Designing a minibinder for ribosomal protein uL23

How does a helical binder cover a patch of hydrophobic side chains while also accommodating the charged and polar groups around it? That is the problem posed by this site on large ribosomal subunit protein uL23 from an Anaerolineae bacterium.

Target sequence: MNIYDVILRPITTEKVYRLRPEGKYAFEVAPKANKHEVKAAVEKAFEVNVVAVNMINIPPKRRRVGRRWIVSQPQRRKAIVKLAAGQSIRALETA

Starting binder: DLKLQIKMGELMLRALAEDMRDSDNIRRFRERARWIEEFIEKLERKFERMRRRGELSEEESRRYERQLERMMREIRRLREEIERFAQ

Co-folded model of the target and the binder:
Amino acid sequence: MNIYDVILRPITTEKVYRLRPEGKYAFEVAPKANKHEVKAAVEKAFEVNVVAVNMINIPPKRRRVGRRWIVSQPQRRKAIVKLAAGQSIRALETA
Amino acid sequence: DLKLQIKMGELMLRALAEDMRDSDNIRRFRERARWIEEFIEKLERKFERMRRRGELSEEESRRYERQLERMMREIRRLREEIERFAQ
């Protein structure tokens, strides 16, 4: 996958803010992205070292339209990345 | 990789604007906005170095220049909005 297409958006909710003391940050990533692609994208985008990536799948949702079912929310994928000790991405911090 | 970094700056800027729109207390975003502006400033310096070294095509140079100028204007506008709210 093209590294440019891996990261879709940063996740900046207050729940993610709780991860900062552990050196962890969250991103929504392409559904087909793997953890190695996420590691590379984050490292190149922010010039940091990623020591761990945890991938989280959000299953698709569907709803009824007439006599058929459609996907109302496609599958999404999130990644939690952990940075090397002493590194941070200040622009992603809330509060 | 300048292209990737510019995209990341745009994504961070959009997320900030959305969060500010959804909040009734935007002064909480003061430090985040400052760091986003700093990130964009670093990209501007990297762009200038690459342009001087001839590492960018003319089309890339014009495109990145427009993108960075747009991003810098928007982040400065958002920071001004935050400071007006805080007064």

The binder's first helix runs past the target's Y4, I7, P10 and F46, while its second meets the target's C-terminal stretch around A91. All structures and effects below come from a structural model, so they are plausible predictions that no experiment has checked. Each variant is built on and compared with the baseline, the best design up to that point. Mutations are always in the binder.

1. What do M8H and L11M do together? M8 rests on the target's I7, A45 and F46, and L11 on its I7 and L8. The pair is predicted to diminish binding sharply, and the baseline stays. The model cannot place this variant reliably. A polar ring may suit the hydrophobic patch poorly, though the change at position 11 could also be responsible.

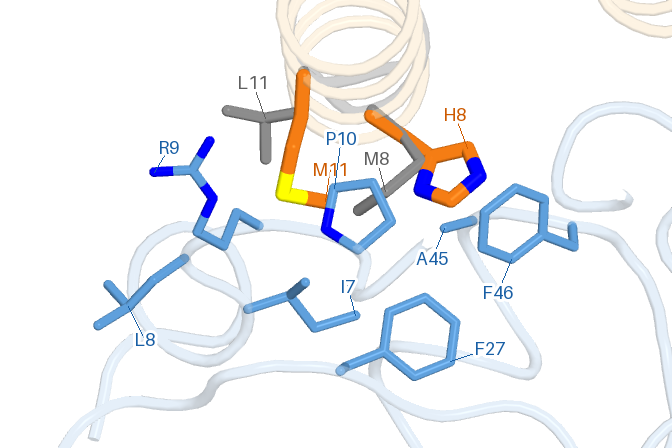
M8H and L11M are overlaid on the earlier design's pose near the target's I7, L8 and F46, with old side chains gray, new ones orange and target residues blue. Throughout, dashed lines are the polar contacts of just the one model drawn; only those that persist from model to model count as bonds in the text.

2. How does the binder respond to K3F with F39R? K3 lies against the target's Y4, and F39 against its F46. Predicted binding falls steeply, so neither mutation is kept. No dependable pose emerges. Replacing an aromatic contact with a charge beside the target's F46 is a plausible cause, but K3F may contribute.

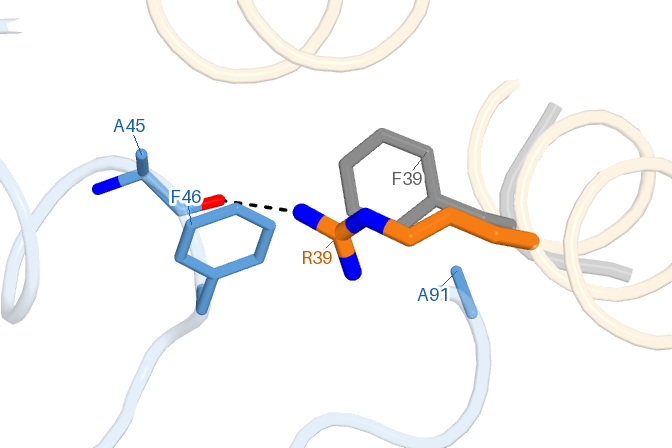
F39R is shown with the target's A45, F46 and A91.

3. What follows from G9A and M12V? G9 has no lasting contact with the target, while M12 touches the target's F46, A91 and L92. This variant is predicted to boost binding and becomes the baseline. V12 keeps the same partners and A9 gains none, while K7 and W35 lose some packing. The contacts do not explain the gain; alanine may steady the helix, or valine may fill the space with less flexibility than methionine.

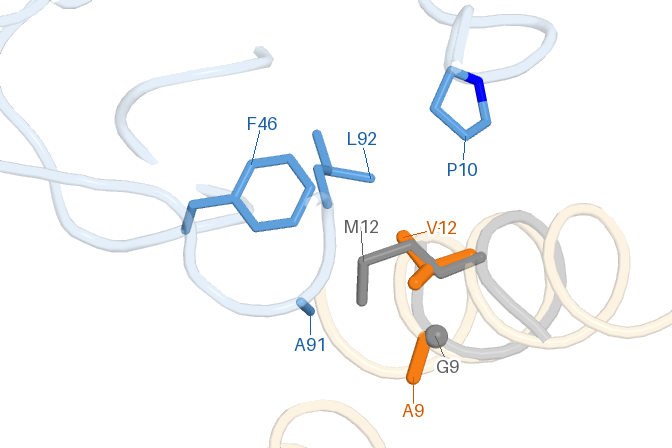
M12V and G9A are shown with the target's F46, A91 and L92.

4. What happens with K46R alone? The binder's K46 only grazes the target's E47. The mutation is predicted to diminish binding and is dropped. R46 does form a salt bridge with that glutamate, so the contacts leave the loss unexplained. An exposed ion pair may earn little in competition with water.

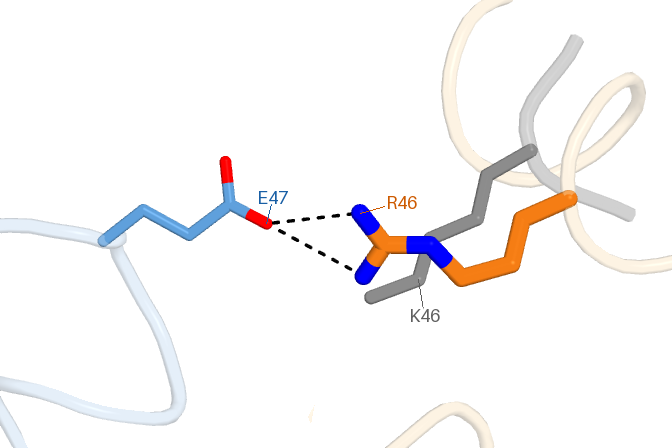
K46R is shown with the target's E47.

5. Where do K7R and I36H lead? K7 hydrogen-bonds to the backbone of the target's Y4, and I36 sits against the target's A91. Binding is predicted to weaken, leaving the baseline in place. R7 keeps the hydrogen bond and adds packing on the same tyrosine, H36 still meets the alanine, and R32 gains a hydrogen bond to the target's Y17. The cost may lie in partly burying polar histidine, though it is not tested alone.

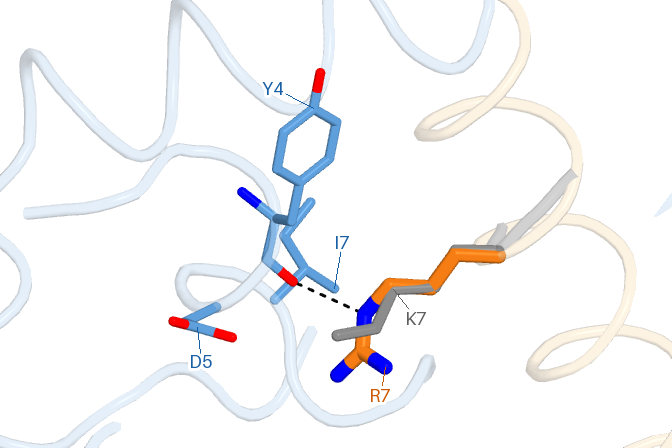
K7R is shown with the target's Y4, D5 and I7.

6. What about K3Y with R32M? K3 touches the target's Y4, and R32 lies along its T12 and E93. A large drop in binding is predicted, and both mutations are discarded. The variant has no trustworthy pose. Methionine may be a poor match for these polar neighbors, or an aromatic ring may be unwelcome at position 3.

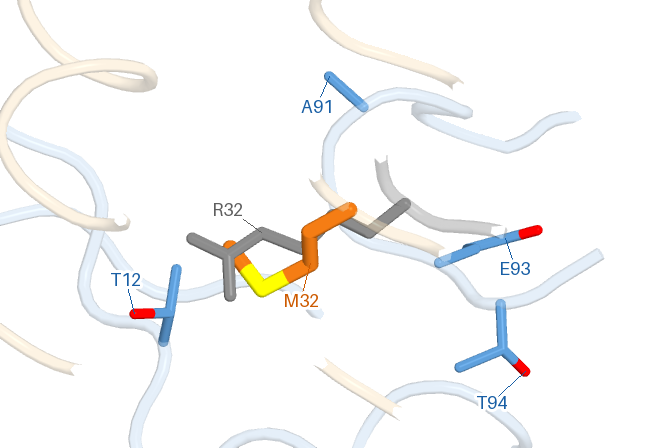
R32M is shown with the target's T12, E93 and T94.

7. How do M8A and E31I fare? M8 spans the target's I7, A45 and F46, whereas E31 makes no persistent contact. Together they are predicted to boost binding, and both enter the baseline. A8 touches only the target's F46, I31 reaches its A95, and R32 gains a hydrogen bond to its Y17. A smaller residue may let the first helix settle more comfortably, while isoleucine adds nonpolar contact and removes a negative charge near the target's acidic end. Either could account for the gain.

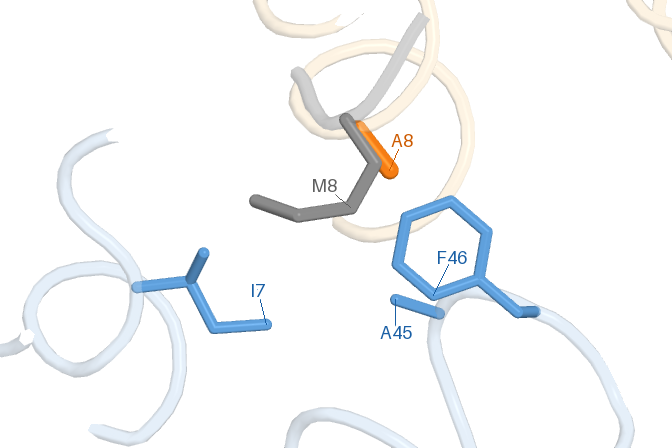
M8A is shown with the target's I7, A45 and F46.

8. What is the effect of A8H with V12I? A8 meets the target's F46, and V12 its F46, A91 and L92. The combination is predicted to diminish binding greatly and is not retained. H8 reaches the target's I7 and A45 as well, and I12 keeps valine's partners, but Q5 and K7 lose their hydrogen bonds to the backbone of the target's K44 and Y4. The extra bulk may push the helix out of position.

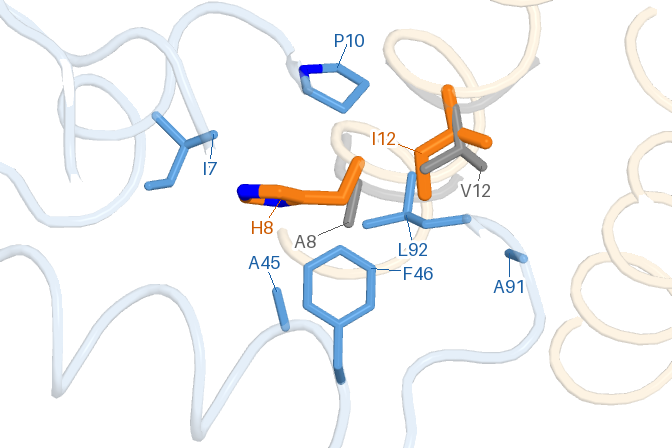
V12I and A8H are shown with the target's I7, A45, F46, A91 and L92.

9. What does R32L do by itself? R32 lies against the target's T12 and E93 and hydrogen-bonds to its Y17. Modelled binding drops sharply, so arginine stays. With no reliable pose to inspect, the likeliest reading is that this spot needs a polar group, which leucine, like the earlier methionine, cannot supply.

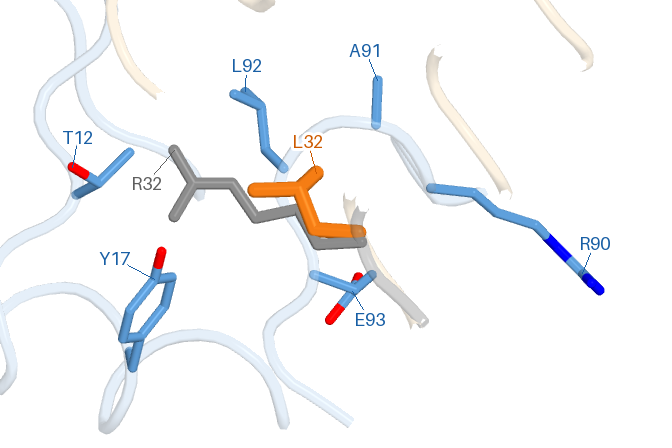
R32L is overlaid on the earlier design's pose near the target's T12, Y17 and E93.

10. How does K7H with F47Y compare? K7 donates a hydrogen bond to the backbone of the target's Y4, and the binder's F47 has no regular target contact. These mutations are predicted to diminish binding and are left behind. H7 preserves the hydrogen bond and Y47 still stays clear of the target, so the contacts offer no explanation.

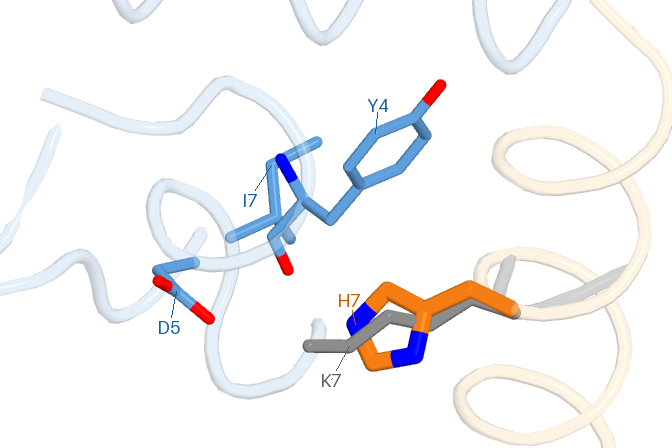
K7H is shown with the target's Y4, D5 and I7.

11. What comes of L4S and A15L? L4 nestles among the target's I3, Y4, K44 and A45, and A15 faces its P10. The prediction is much weaker binding, and the baseline holds. The model finds no convincing pose. Serine probably leaves a hydrophobic hollow unfilled, and leucine may crowd the proline, but the two effects cannot be separated.

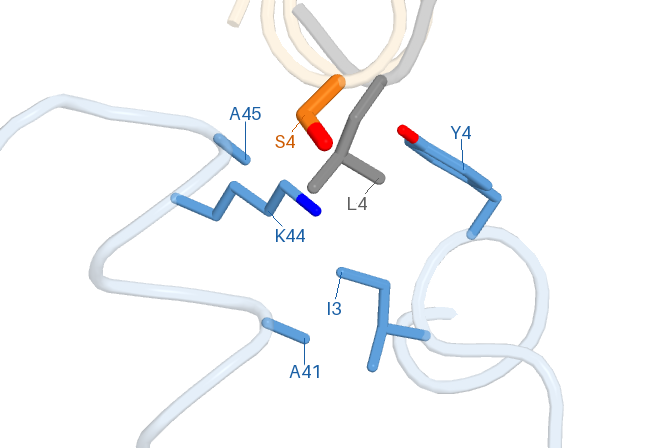
L4S is shown with the target's I3, Y4, K44 and A45.

12. What does W35H change? W35 leans on the target's R90. This single mutation is predicted to boost binding and joins the baseline. H35 hydrogen-bonds to the target's R90 and to the backbone of both R90 and E93, while the binder's R28, I31 and R32 all come to touch the target's T94. A few contacts lapse, including V12 with the target's A91. The smaller, more polar ring probably satisfies exposed backbone groups and lets the target's tail draw closer.

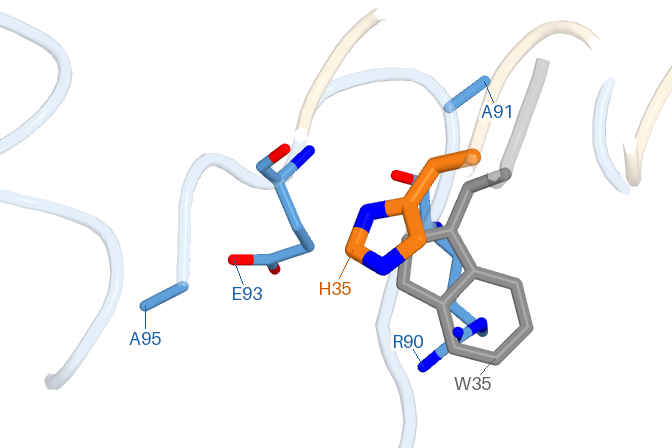
W35H is shown with the target's R90, A91 and E93.

13. What results from R28K with R32T? R28 forms a salt bridge with the target's E14 and touches its T94, and R32 contacts its T12 and T94. Predicted binding is essentially unchanged, so the baseline stands. K28 loses steady contact, while T32 hydrogen-bonds to the backbone of the target's E93, a bond that H35 gives up. Position 32 therefore seems to need polarity more than arginine itself.

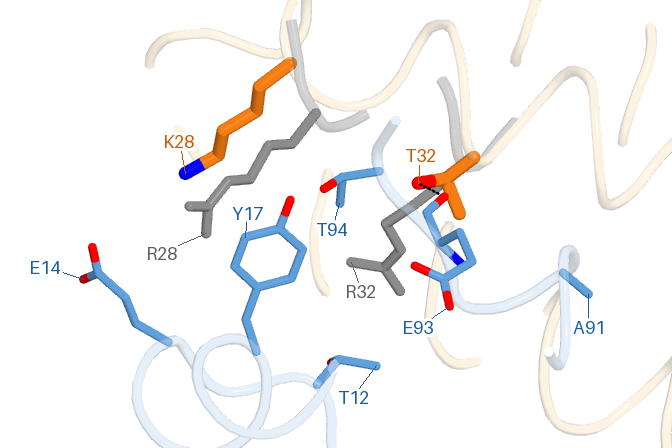
R32T and R28K are shown with the target's T12, E14, E93 and T94.

14. How do D1Y and L4D play out? D1 touches and hydrogen-bonds to the target's Y4, and L4 contacts its I3, Y4, K44 and A45. The pair is predicted to diminish binding severely and is set aside. Both new residues touch only the target's K44, and K3 loses contact with its Y4. Aspartate is probably ill suited to leucine's nonpolar niche, although losing the D1 hydrogen bond may matter too.

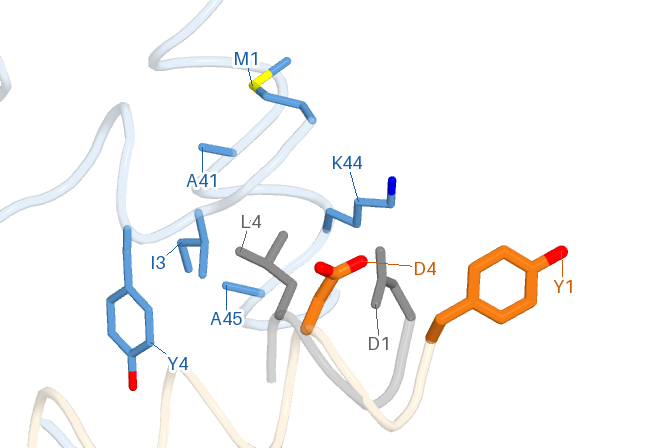
L4D and D1Y are shown with the target's I3, Y4, K44 and A45.

15. What difference does I31L make? I31 rests on the target's T94 and A95. Binding is predicted to stay about level, and isoleucine remains. L31 keeps both partners, though R28, R32 and H35 lose some packing on the target's tail. Either hydrophobic shape appears to serve here.

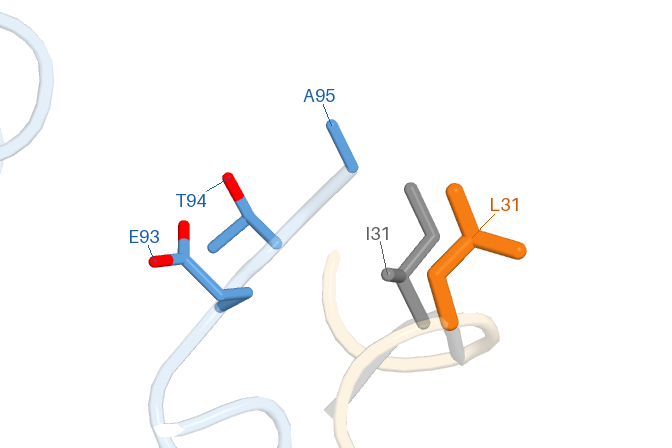
I31L is shown with the target's T94 and A95.

16. What happens when D1I accompanies E38L? D1 hydrogen-bonds to the target's Y4, and E38 makes a salt bridge with its R90. Computed binding is far weaker, and neither mutation carries forward. I1 shifts to the target's K44, L38 has no stable partner, and H35 loses its bond to the backbone of the target's E93. Removing polar anchors from both helices probably costs more than the modest contacts gained elsewhere.

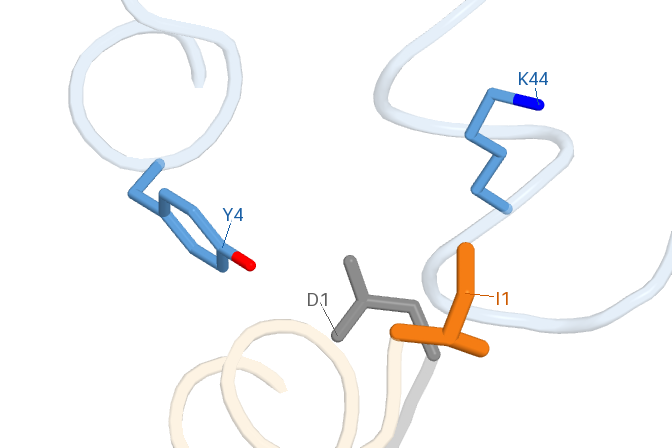
D1I is shown with the target's Y4 and K44.

17. What do R28H and R34W bring? R28 pairs with the target's E14 and touches its T94, while R34 sits near the similarly charged target R90. No real change in binding is predicted, and the baseline is kept. H28 has no steady contact, W34 merely brushes the target's R90, and Q5 regains its bond to the backbone of the target's K44. Relief of repulsion may offset the lost salt bridge, or both may matter little.

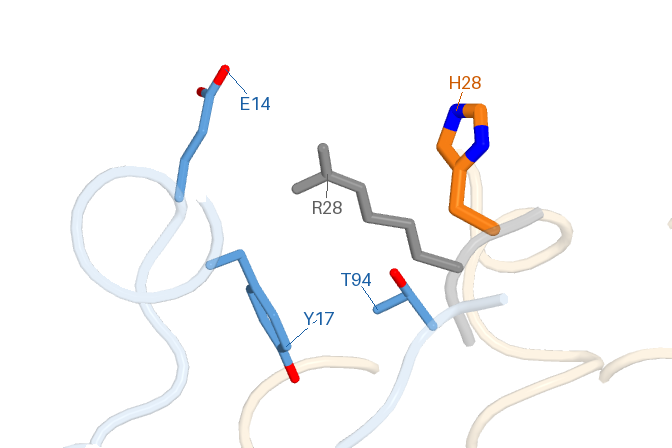
R28H is shown with the target's E14, Y17 and T94.

The best design is variant 12, carrying M8A, G9A, M12V, E31I and W35H. It is predicted to bind far better than the starting design, with a confidently modelled interface.

Final binder: DLKLQIKAAELVLRALAEDMRDSDNIRRFRIRARHIEEFIEKLERKFERMRRRGELSEEESRRYERQLERMMREIRRLREEIERFAQ

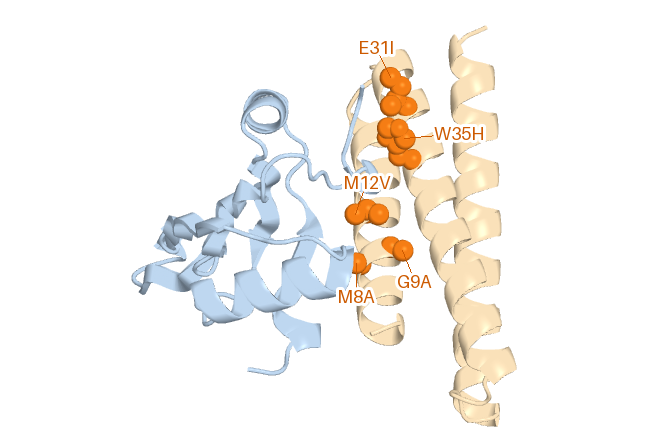
The final complex is shown with the target pale blue, the binder pale orange and the side chains that differ from the start as orange spheres.

So what does this target want? The predictions favor nonpolar side chains fitted closely to its hydrophobic patch: binder L4 against target I3, Y4 and A45, binder L11 against target I7 and L8, and binder F39 with compact A8 and V12 around target F46. Binder A15 faces the target's P10, I36 covers its A91, and isoleucine or leucine at position 31 meets its tail.

At the rim, the predictions favor hydrogen-bonding groups. The clearest cases are histidine at binder position 35, beside the backbone of target R90 and E93, and a polar residue at position 32. Binder D1 and K7, which engage target Y4, and E38, which pairs with target R90, also appear worth keeping, though these and most nonpolar positions are changed only in pairs.

The predictions argue against a hydrophobic residue at position 32 and, less certainly, against histidine at 8, aromatics at 3, and polar or charged residues at 4, 36 and 39. Peripheral salt bridges, such as those from positions 28 and 46, give no dependable predicted advantage.